# Mutations in a nanobody designed against a regulator of ribonuclease activity B domain

The target is a regulator of ribonuclease activity B domain-containing protein from an unclassified Asticcacaulis.

Target sequence: MMKTIAVTAVLALACGLPAYAQDKAAPSASEALFADMKAHAPWDTSGDLLWTFYFVGPDKADLQAVASLLAAKGYTVVDIRLQDNADKAAPALLQLQVEKVEHLTPAKLDAREQELYTLAEGHGEVLYDGMDVGPAQ

Starting nanobody, numbered sequentially along the chain: QVQLVESGGGLVQPGGSLRLSCAASGFTFSRNGMYWVRQAPGKGPEWLSHMFGNPDSAKYTDSVKGRFTISRDNAKNTLYLQMNSLKPDDTAVYYCVALVGRRDAKFYWGQGTQVTVSS

Computed backbone of the complex, before any changes:
């Protein structure tokens, strides 16, 4: 008898992974952002935009090190400031804000965010905490 | 889940002032970029101002620079637009807009509040 386990594993792969083919057809999060931005953002989204990136952490020196590396890569360092935290029981964290005017594509944004996650991992308790986008000035 | 509710619009004479408010809920307000947009009758949306997490990072379109001031109160989850020296050309529906999410970020719009500047 051919292995029922092998047929079950193949069916489990096929049943468990019709999402593989559908996932490859579905837009990535960055592709969905760019589509939403094109449809709904209140400015022209076809060229350079002001991209803003955030890092958080408890240690100012670690955030300053991240800021220095990003400044060397052409980012503008906006500031490092105490987060405005509505939950007073939460530990106070510092936030680094940097920005850069550039034309990103979905693939370039994905690569950029991966670089920023990796940068944060190299600096103590620093976390990459997301981005914002606005019109270029 | 995400909600933005504008208020404070109304009828005002040229040269007058209004303060718009936008009550936000369903997200971490203190970290998100916030935007003011208006749409005059028969025109497309016009970006006026935005503010990211740092209040000193506020930006304005040229037509409102010096007359309008964006501000936020993160403890109240509220965005403000102070509008001074209003002109008839400022007549529009004013919208609060937020970019919410991390990997799945989307733009969310409020319902709008009407501002009418007329004698």
């Amino acid at each position: 008898m051919m292995k029922t386990i092998a047929v079950t594993a193949v069916l489990a792969l096929a049943c468990g992974l019709p999402a593989y083919a559908q996932d490859k057809a579905a837009p990535s999060a960055s592709e969905a952002l760019f589509a939403d931005m094109k449809a709904h953002a209140p400015w022209d989204t076809s060229g350079d935009l002001l991209w803003t990136f955030y890092f958080v952490g408890p240690d100012k020196a670690d955030l300053q090190a991240v800021a220095s590396l990003l400044a060397a890569k052409g980012y503008t360092v906006v500031d490092i400031r105490l987060q405005d935290n509505a939950d007073k029981a939460a530990p106070a964290l510092l936030q680094l804000q940097v920005e850069k005017v550039e034309h990103l594509t979905p693939a370039k944004l994905d690569a950029r965010e991966q670089e920023l996650y990796t940068l944060a991992e190299g600096h103590g308790e620093v976390l990459y905490d997301g981005m914002d986008v606005g019109p270029a000035q | 889940q995400v909600q933005l509710v504008e208020s404070g619009g109304g009828l005002v004479q040229p040269g007058g002032s209004l303060r718009l408010s936008c009550a936000a809920s369903g997200f971490t307000f203190s970290r998100n970029g916030m935007y003011w947009v208006r749409q005059a009758p028969g025109k497309g949306p016009e970006w006026l101002s935005h503010m990211f997490g740092n209040p000193d990072s506020a930006k304005y379109t040229d037509s409102v620079k010096g007359r309008f001031t964006i501000s936020r109160d993160n403890a109240k989850n509220t965005l403000y637009l102070q509008m001074n020296s209003l002109k008839p050309d400022d007549t529009a529906v004013y919208y609060c807009v937020a970019l919410v999410g991390r990997r799945d970020a989307k733009f969310y719009w409020g319902q709008g509040t009407q501002v009418t500047v007329s004698s």

All structures and binding effects described here are computational predictions, and none is a measurement.

## CDR3 and the target's helical surface

With A105→P applied in the first trial, binding to the target is predicted to stay about the same. The binder's A105, in CDR3, only grazes target L33, D36 and M131, while proline rests more firmly against L33. Elsewhere, contact with target Q137 passes from binder K59 to W47. These small shifts appear to bring no net benefit, and the starting design is retained.

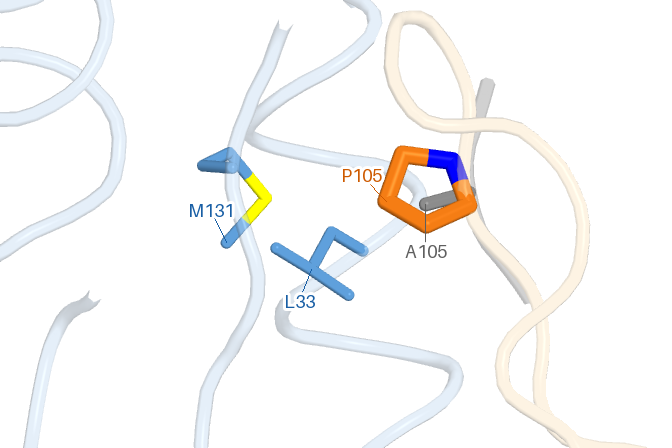
A105→P is shown near target L33 and M131, with the old side chain in gray, the new one in orange and the target's residues in blue. The close-ups each come from a single predicted structure, whose polar contacts are dashed; a bond that most other predictions lack is treated as absent in the text.

Evaluated computationally, R102→L + F107→S looks like a downgrade in binding. In the starting design, binder R102 forms a salt bridge with target D129 and a hydrogen bond to its backbone. Binder F107 lies against target M37, A41 and W43, and its backbone hydrogen-bonds to D36. The mutant cannot be placed on the target with confidence, so its contacts are unknown. Losing a charge pair and an aromatic anchor together is a plausible cause, and neither mutation is kept.

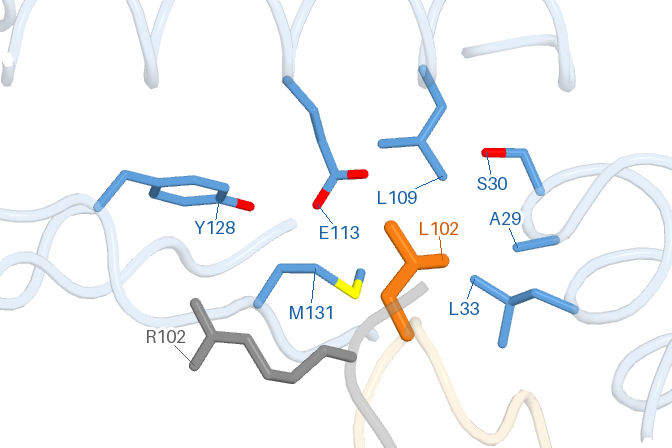
R102→L is shown with target residues including L33, E113, Y128 and M131.

## CDR2 and CDR3 on either side of the site

Were the binder to take on G53→P + D104→R, the predicted result would be a large improvement in binding. In CDR2, G53 makes a backbone hydrogen bond to target Y54, and proline exchanges it for nonpolar contact with the same tyrosine. In CDR3, D104 has no stable partner, whereas arginine reaches lightly to target A26, P27, A29 and A32. Binder P45 also gains contact with target P42, and binder G33 loses a backbone hydrogen bond to D132.

Proline may stiffen its loop, and replacing an acid with a base may suit a site rich in aspartates. The trial does not separate these effects. Both mutations are carried forward in what is now the best design so far.

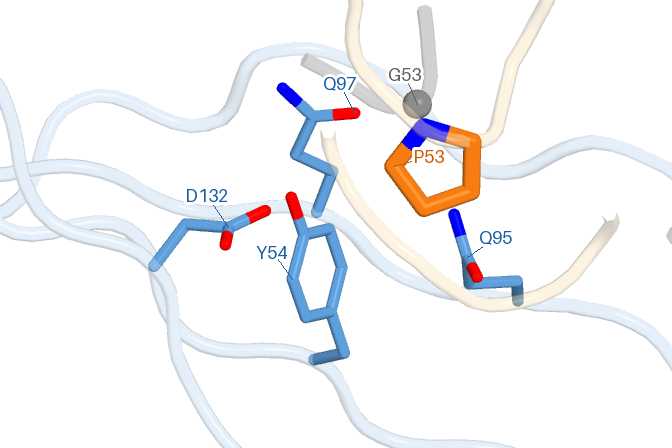
G53→P is shown with target Y54, Q95, Q97 and D132.

Should the binder carry P55→L + R104→S, its affinity is expected to fall sharply. Binder P55 sits against target D84, but leucine finds no lasting contact, and the hydrogen bond from binder N74 to the D84 backbone also disappears. Serine at 104 keeps only a faint touch on target A29. A looser CDR2, the shorter reach at 104, or both could be responsible. The pair is discarded.

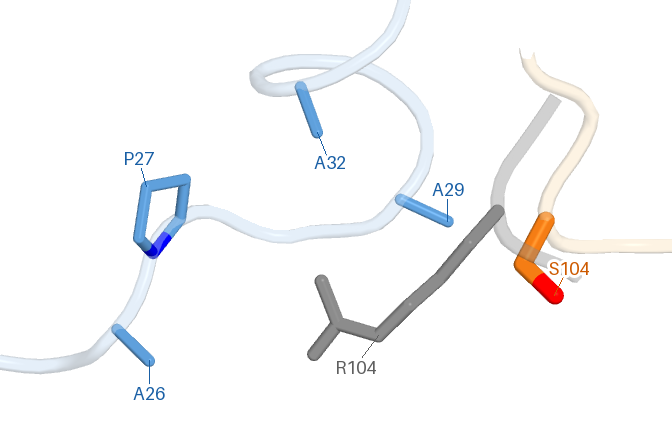
R104→S is shown with target A26, P27, A29 and A32.

## CDR1 and the neighboring loops

The Y35→A mutant is predicted to bind far less avidly than the best design so far. The binder's Y35, in CDR1, lays its ring against target W43 and hydrogen-bonds to the backbone of V133. Alanine can do neither, and the salt bridge between binder D56 and target R81 is lost as well. Because this mutation is made alone, it points directly to the value of the tyrosine, probably for both its aromatic surface and its hydroxyl. Y35 stays.

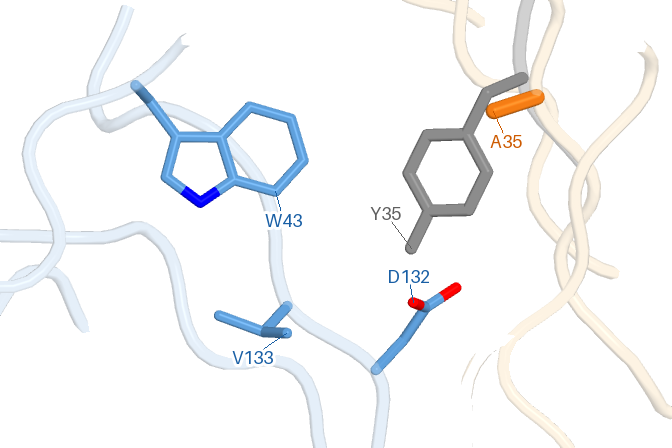
Y35→A is shown with target W43, D132 and V133.

Given G33→F + P53→G, the model expects greatly diminished binding. Binder G33 lies just within reach of target D132, and P53 contacts target Y54. The mutant has no reliable modelled position on the target. A phenyl ring may not fit where glycine sat, and the return to glycine at 53 removes the proline's contact surface and rigidity. Either explanation remains an inference, and neither mutation is adopted.

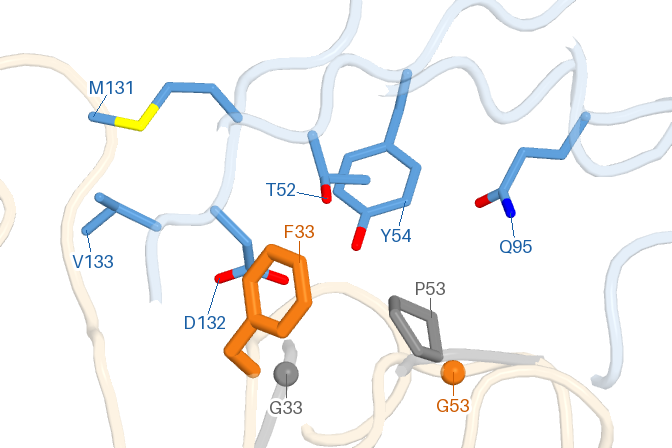
G33→F + P53→G is laid onto the earlier design's pose, with target residues including T52, Y54, M131 and D132.

With D56→I + L99→Q applied, binding is presumably much reduced. The binder's D56, in CDR2, forms a salt bridge with target R81. Isoleucine still touches that arginine but cannot pair with its charge. In CDR3, L99 brushes target L33, M131, D132 and V133, and glutamine keeps similarly light contacts except with M131. The lost charge pair and the polar amide in largely nonpolar surroundings could each contribute. The design is left unchanged.

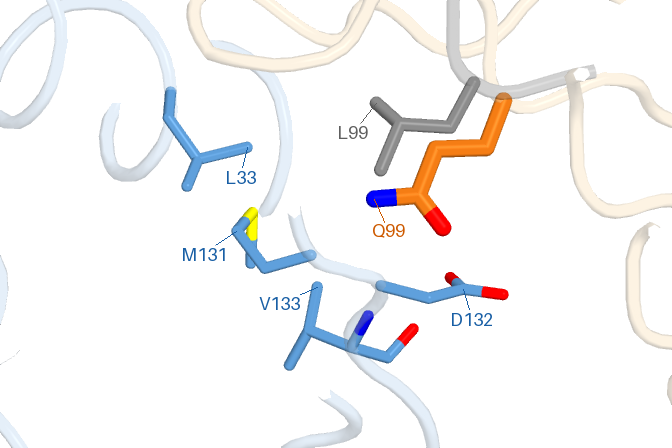
L99→Q is shown with target L33, M131, D132 and V133.

Checked in silico, R31→G + P55→G looks like a major downgrade in binding. Binder R31, in CDR1, only skims target Q83 and N85 at this stage, while P55 rests on D84. Neither glycine holds a steady contact. The direct losses look modest for so large an effect, so added loop flexibility or the missing positive charge may also matter. Both mutations are dropped.

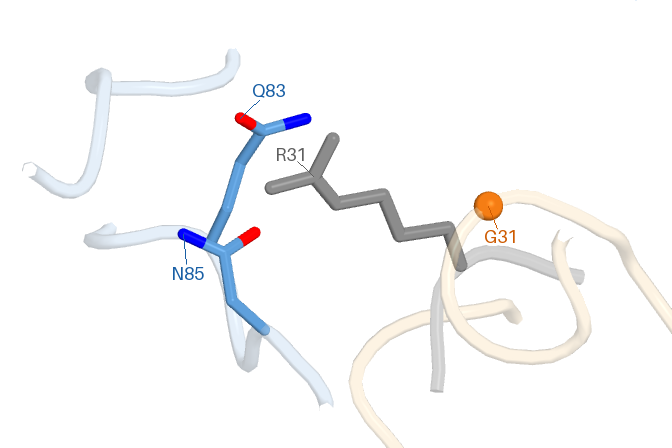
R31→G is shown with target Q83 and N85.

## The target's strands around Y54, D129 and D132

Were the binder to take on R102→Y + F107→N, the computed result would be a severe loss of binding. Tyrosine cannot reproduce the salt bridge from binder R102 to target D129. Asparagine offers little of the nonpolar surface that binder F107 presents to target M37 and W43. As with the earlier mutations at these positions, no trustworthy complex emerges. The original residues are retained, although the trials do not show which matters more.

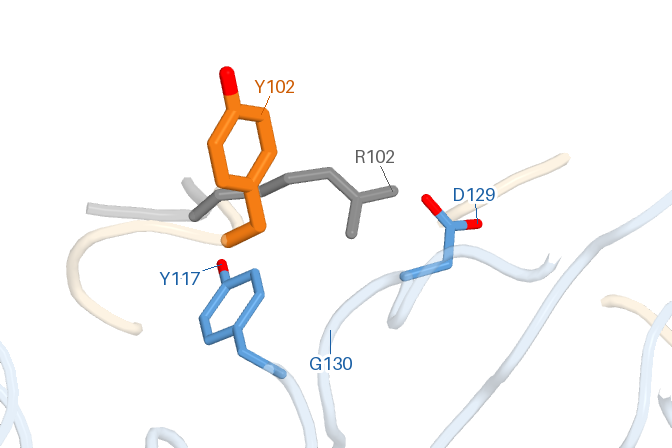
R102→Y is laid onto the earlier design's pose, with target Y117, D129 and G130.

Should the binder carry H50→Y, its predicted affinity drops steeply. The binder's H50, in CDR2, lies against target D132, and tyrosine forms a hydrogen bond to that residue instead. However, contacts are lost between binder P45 and target P42, binder F52 and target T52, and binder K59 and target L50. The larger ring may displace its neighbors, costing more than the hydrogen bond returns. Histidine is kept.

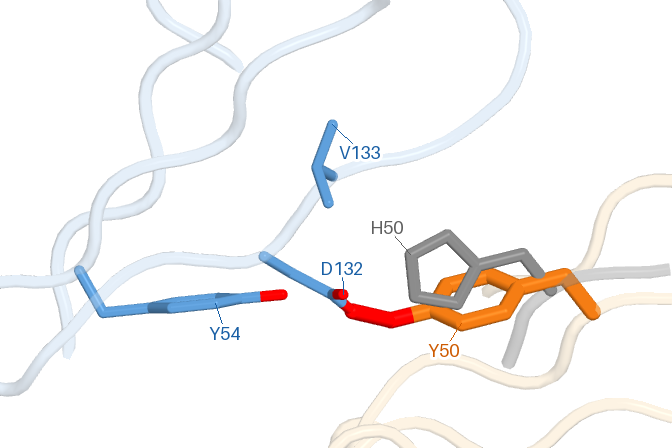
H50→Y is shown with target Y54, D132 and V133.

The F52→G mutant should, by the prediction, bind more avidly than the best design so far. The binder's F52, in CDR2, presses against target T52 and Q97, whereas glycine only approaches Y54 and D132. The gains lie elsewhere: binder H50 hydrogen-bonds to target D132, L99 settles against M131, and R102 adds contact with G130. Removing the side chain may let the surrounding residues seat better on this strand. F52→G is carried forward.

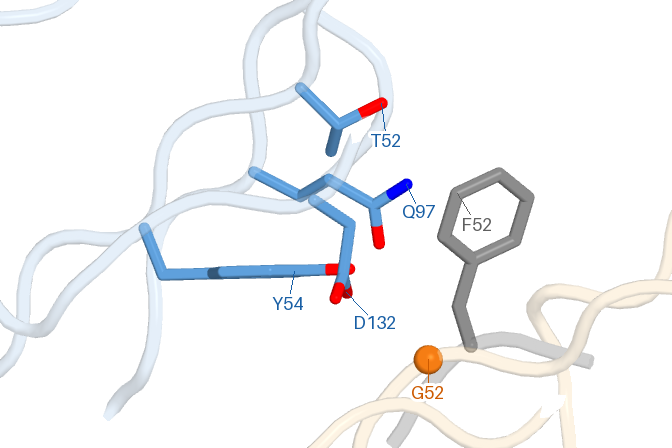
F52→G is shown with target T52, Y54, Q97 and D132.

Given G52→N, the model expects binding that is strongly diminished. Unlike glycine, asparagine both contacts target Y54 closely and hydrogen-bonds to it. Yet binder P55 loses contact with target D84, N74 loses its bond to the D84 backbone, and R102 leaves G130. Both side chains examined at 52 fare worse than glycine, suggesting that the loop benefits from the free space or from glycine's backbone freedom. G52 remains.

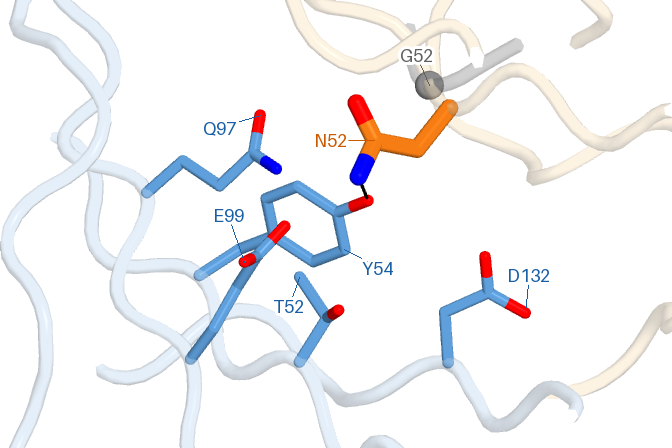
G52→N is shown with target T52, Y54, Q97, E99 and D132.

## Loop contacts with target P27, Y54 and N85

With A105→P applied to the current design, binding is predicted to be enhanced. Alanine and proline both make only glancing contact with target L33 and M131. The neighboring binder R104, however, gains a hydrogen bond to the backbone of target P27, while binder R103 loses contact with Y117. Proline may shape CDR3 so that R104 reaches its partner. This could explain why the mutation was neutral in the first trial, when residue 104 was aspartate, although CDR2 has also changed since then. A105→P joins the best design so far.

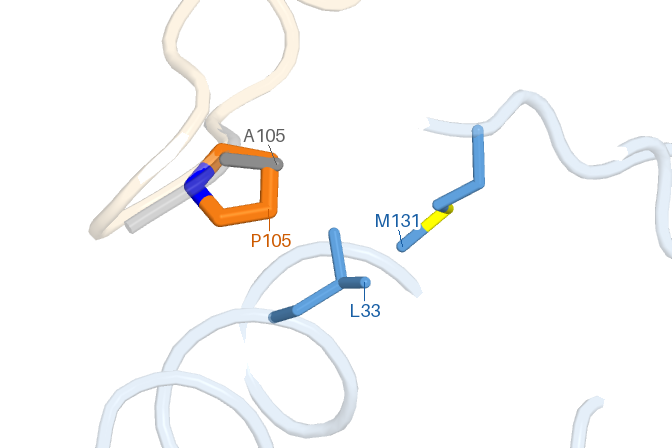
A105→P is shown with target L33 and M131.

Evaluated computationally, P53→L looks like a step down in binding. Leucine preserves the proline's contact with target Y54 and adds a backbone hydrogen bond to it. Binder N54 gains a hydrogen bond to target R81 but gives one up to the D84 backbone, and the binder's contacts from P45 to P42 and from L99 to M131 lapse. Since Y54 is still engaged, proline's advantage probably lies in the loop shape it imposes. P53 is kept.

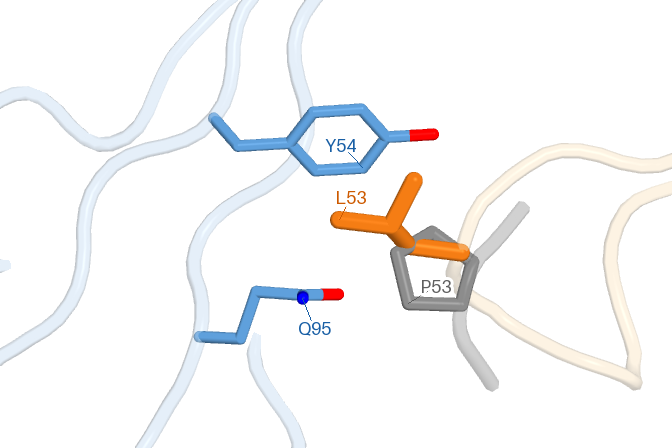
P53→L is shown with target Y54 and Q95.

Were the binder to take on R104→T, the predicted result would be a loss of binding. Binder R104 hydrogen-bonds to the backbone of target P27 and lies along A29. Threonine keeps only a slight touch on A29, and no other contacts change. This single mutation supports a contribution from the arginine itself, probably through its length and hydrogen-bond donors. R104 stays.

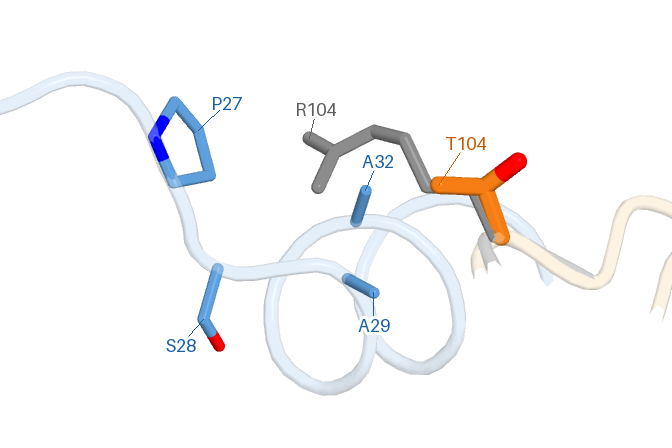
R104→T is shown with target P27, S28, A29 and A32.

Should the binder carry G33→K + P53→V, its affinity is expected to fall a long way. Where glycine scarcely meets target D132, lysine contacts it, hydrogen-bonds to target T52 and forms a salt bridge with target E99. Valine at 53 meets R81 instead of Y54. The whole binder shifts, losing the salt bridge from its R31 to D129, the contact from its W47 to P42 and the hydrogen bond from its H50 to D132. The lysine's attractive contacts thus come with a less favorable placement, which either mutation could cause. The pair is rejected.

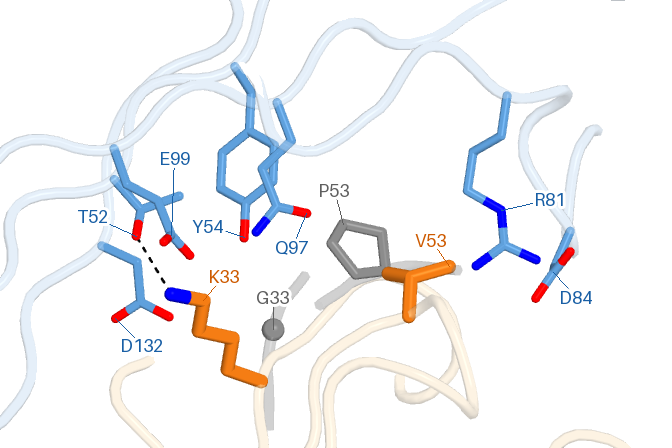
G33→K + P53→V is shown with target residues including T52, Y54, R81, E99 and D132.

The S30→Y mutant is predicted to bind about as well as the best design so far. The binder's S30, in CDR1, lightly touches target D84, N85 and A86, while tyrosine lies against Q83 and N85. Binder Y35 gains contact with target D132, but binder N54 loses its hydrogen bond to the D84 backbone. The gains and losses appear to cancel, and serine is retained.

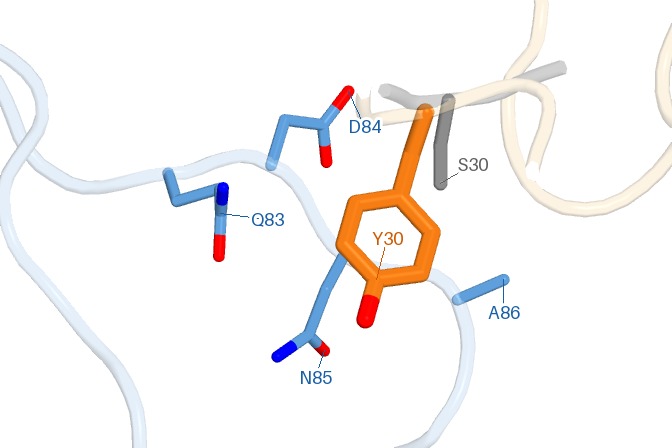
S30→Y is shown with target Q83, D84, N85 and A86.

## The complete interface

The best design overall carries F52→G + G53→P + D104→R + A105→P. It is predicted to bind far better than the starting nanobody, and its interface is modelled with confidence.

Final sequence: QVQLVESGGGLVQPGGSLRLSCAASGFTFSRNGMYWVRQAPGKGPEWLSHMGPNPDSAKYTDSVKGRFTISRDNAKNTLYLQMNSLKPDDTAVYYCVALVGRRRPKFYWGQGTQVTVSS

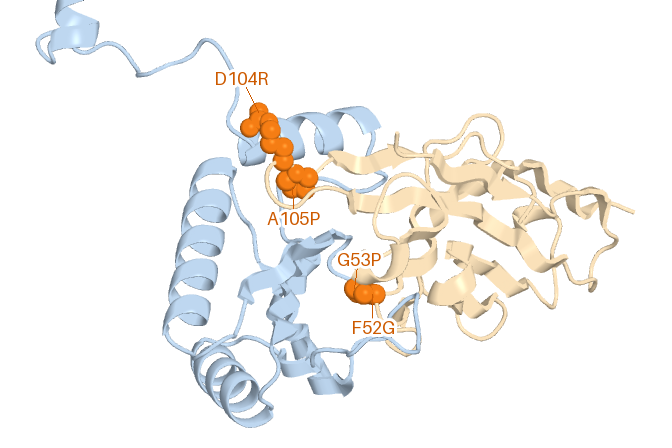
The whole final complex is shown with the target in pale blue, the binder in pale orange and the side chains that differ from the start as orange spheres.

The predictions favor a binder that covers the target's nonpolar patch at L33, M37, P42 and W43 with aromatic and other hydrophobic side chains. Binder Y35, F107 and the framework residues V37, P45 and W47 provide this cover, with the clearest evidence for Y35. Around the patch, they favor matched polar groups: binder R31 and R102 at target D129, H50 and Y35 at D132, D56 at R81, K59 at E99, and N54 and N74 at D84. Support for R31, D56, R102 and F107 comes only from paired mutations, and several other contacts are untested.

In the binder's loops, the predictions favor glycine at 52, proline at 53 against target Y54, and proline at 105 beside a long arginine at 104 that reaches target P27. Paired trials also argue for keeping G33, P55 and L99, while position 30 tolerates either serine or tyrosine. The changes to avoid are truncating Y35 or R104, replacing H50 with tyrosine, adding a side chain at 52 and giving up the CDR2 prolines. Here, a new hydrogen bond or salt bridge is not enough to improve predicted binding when established contacts are lost with it.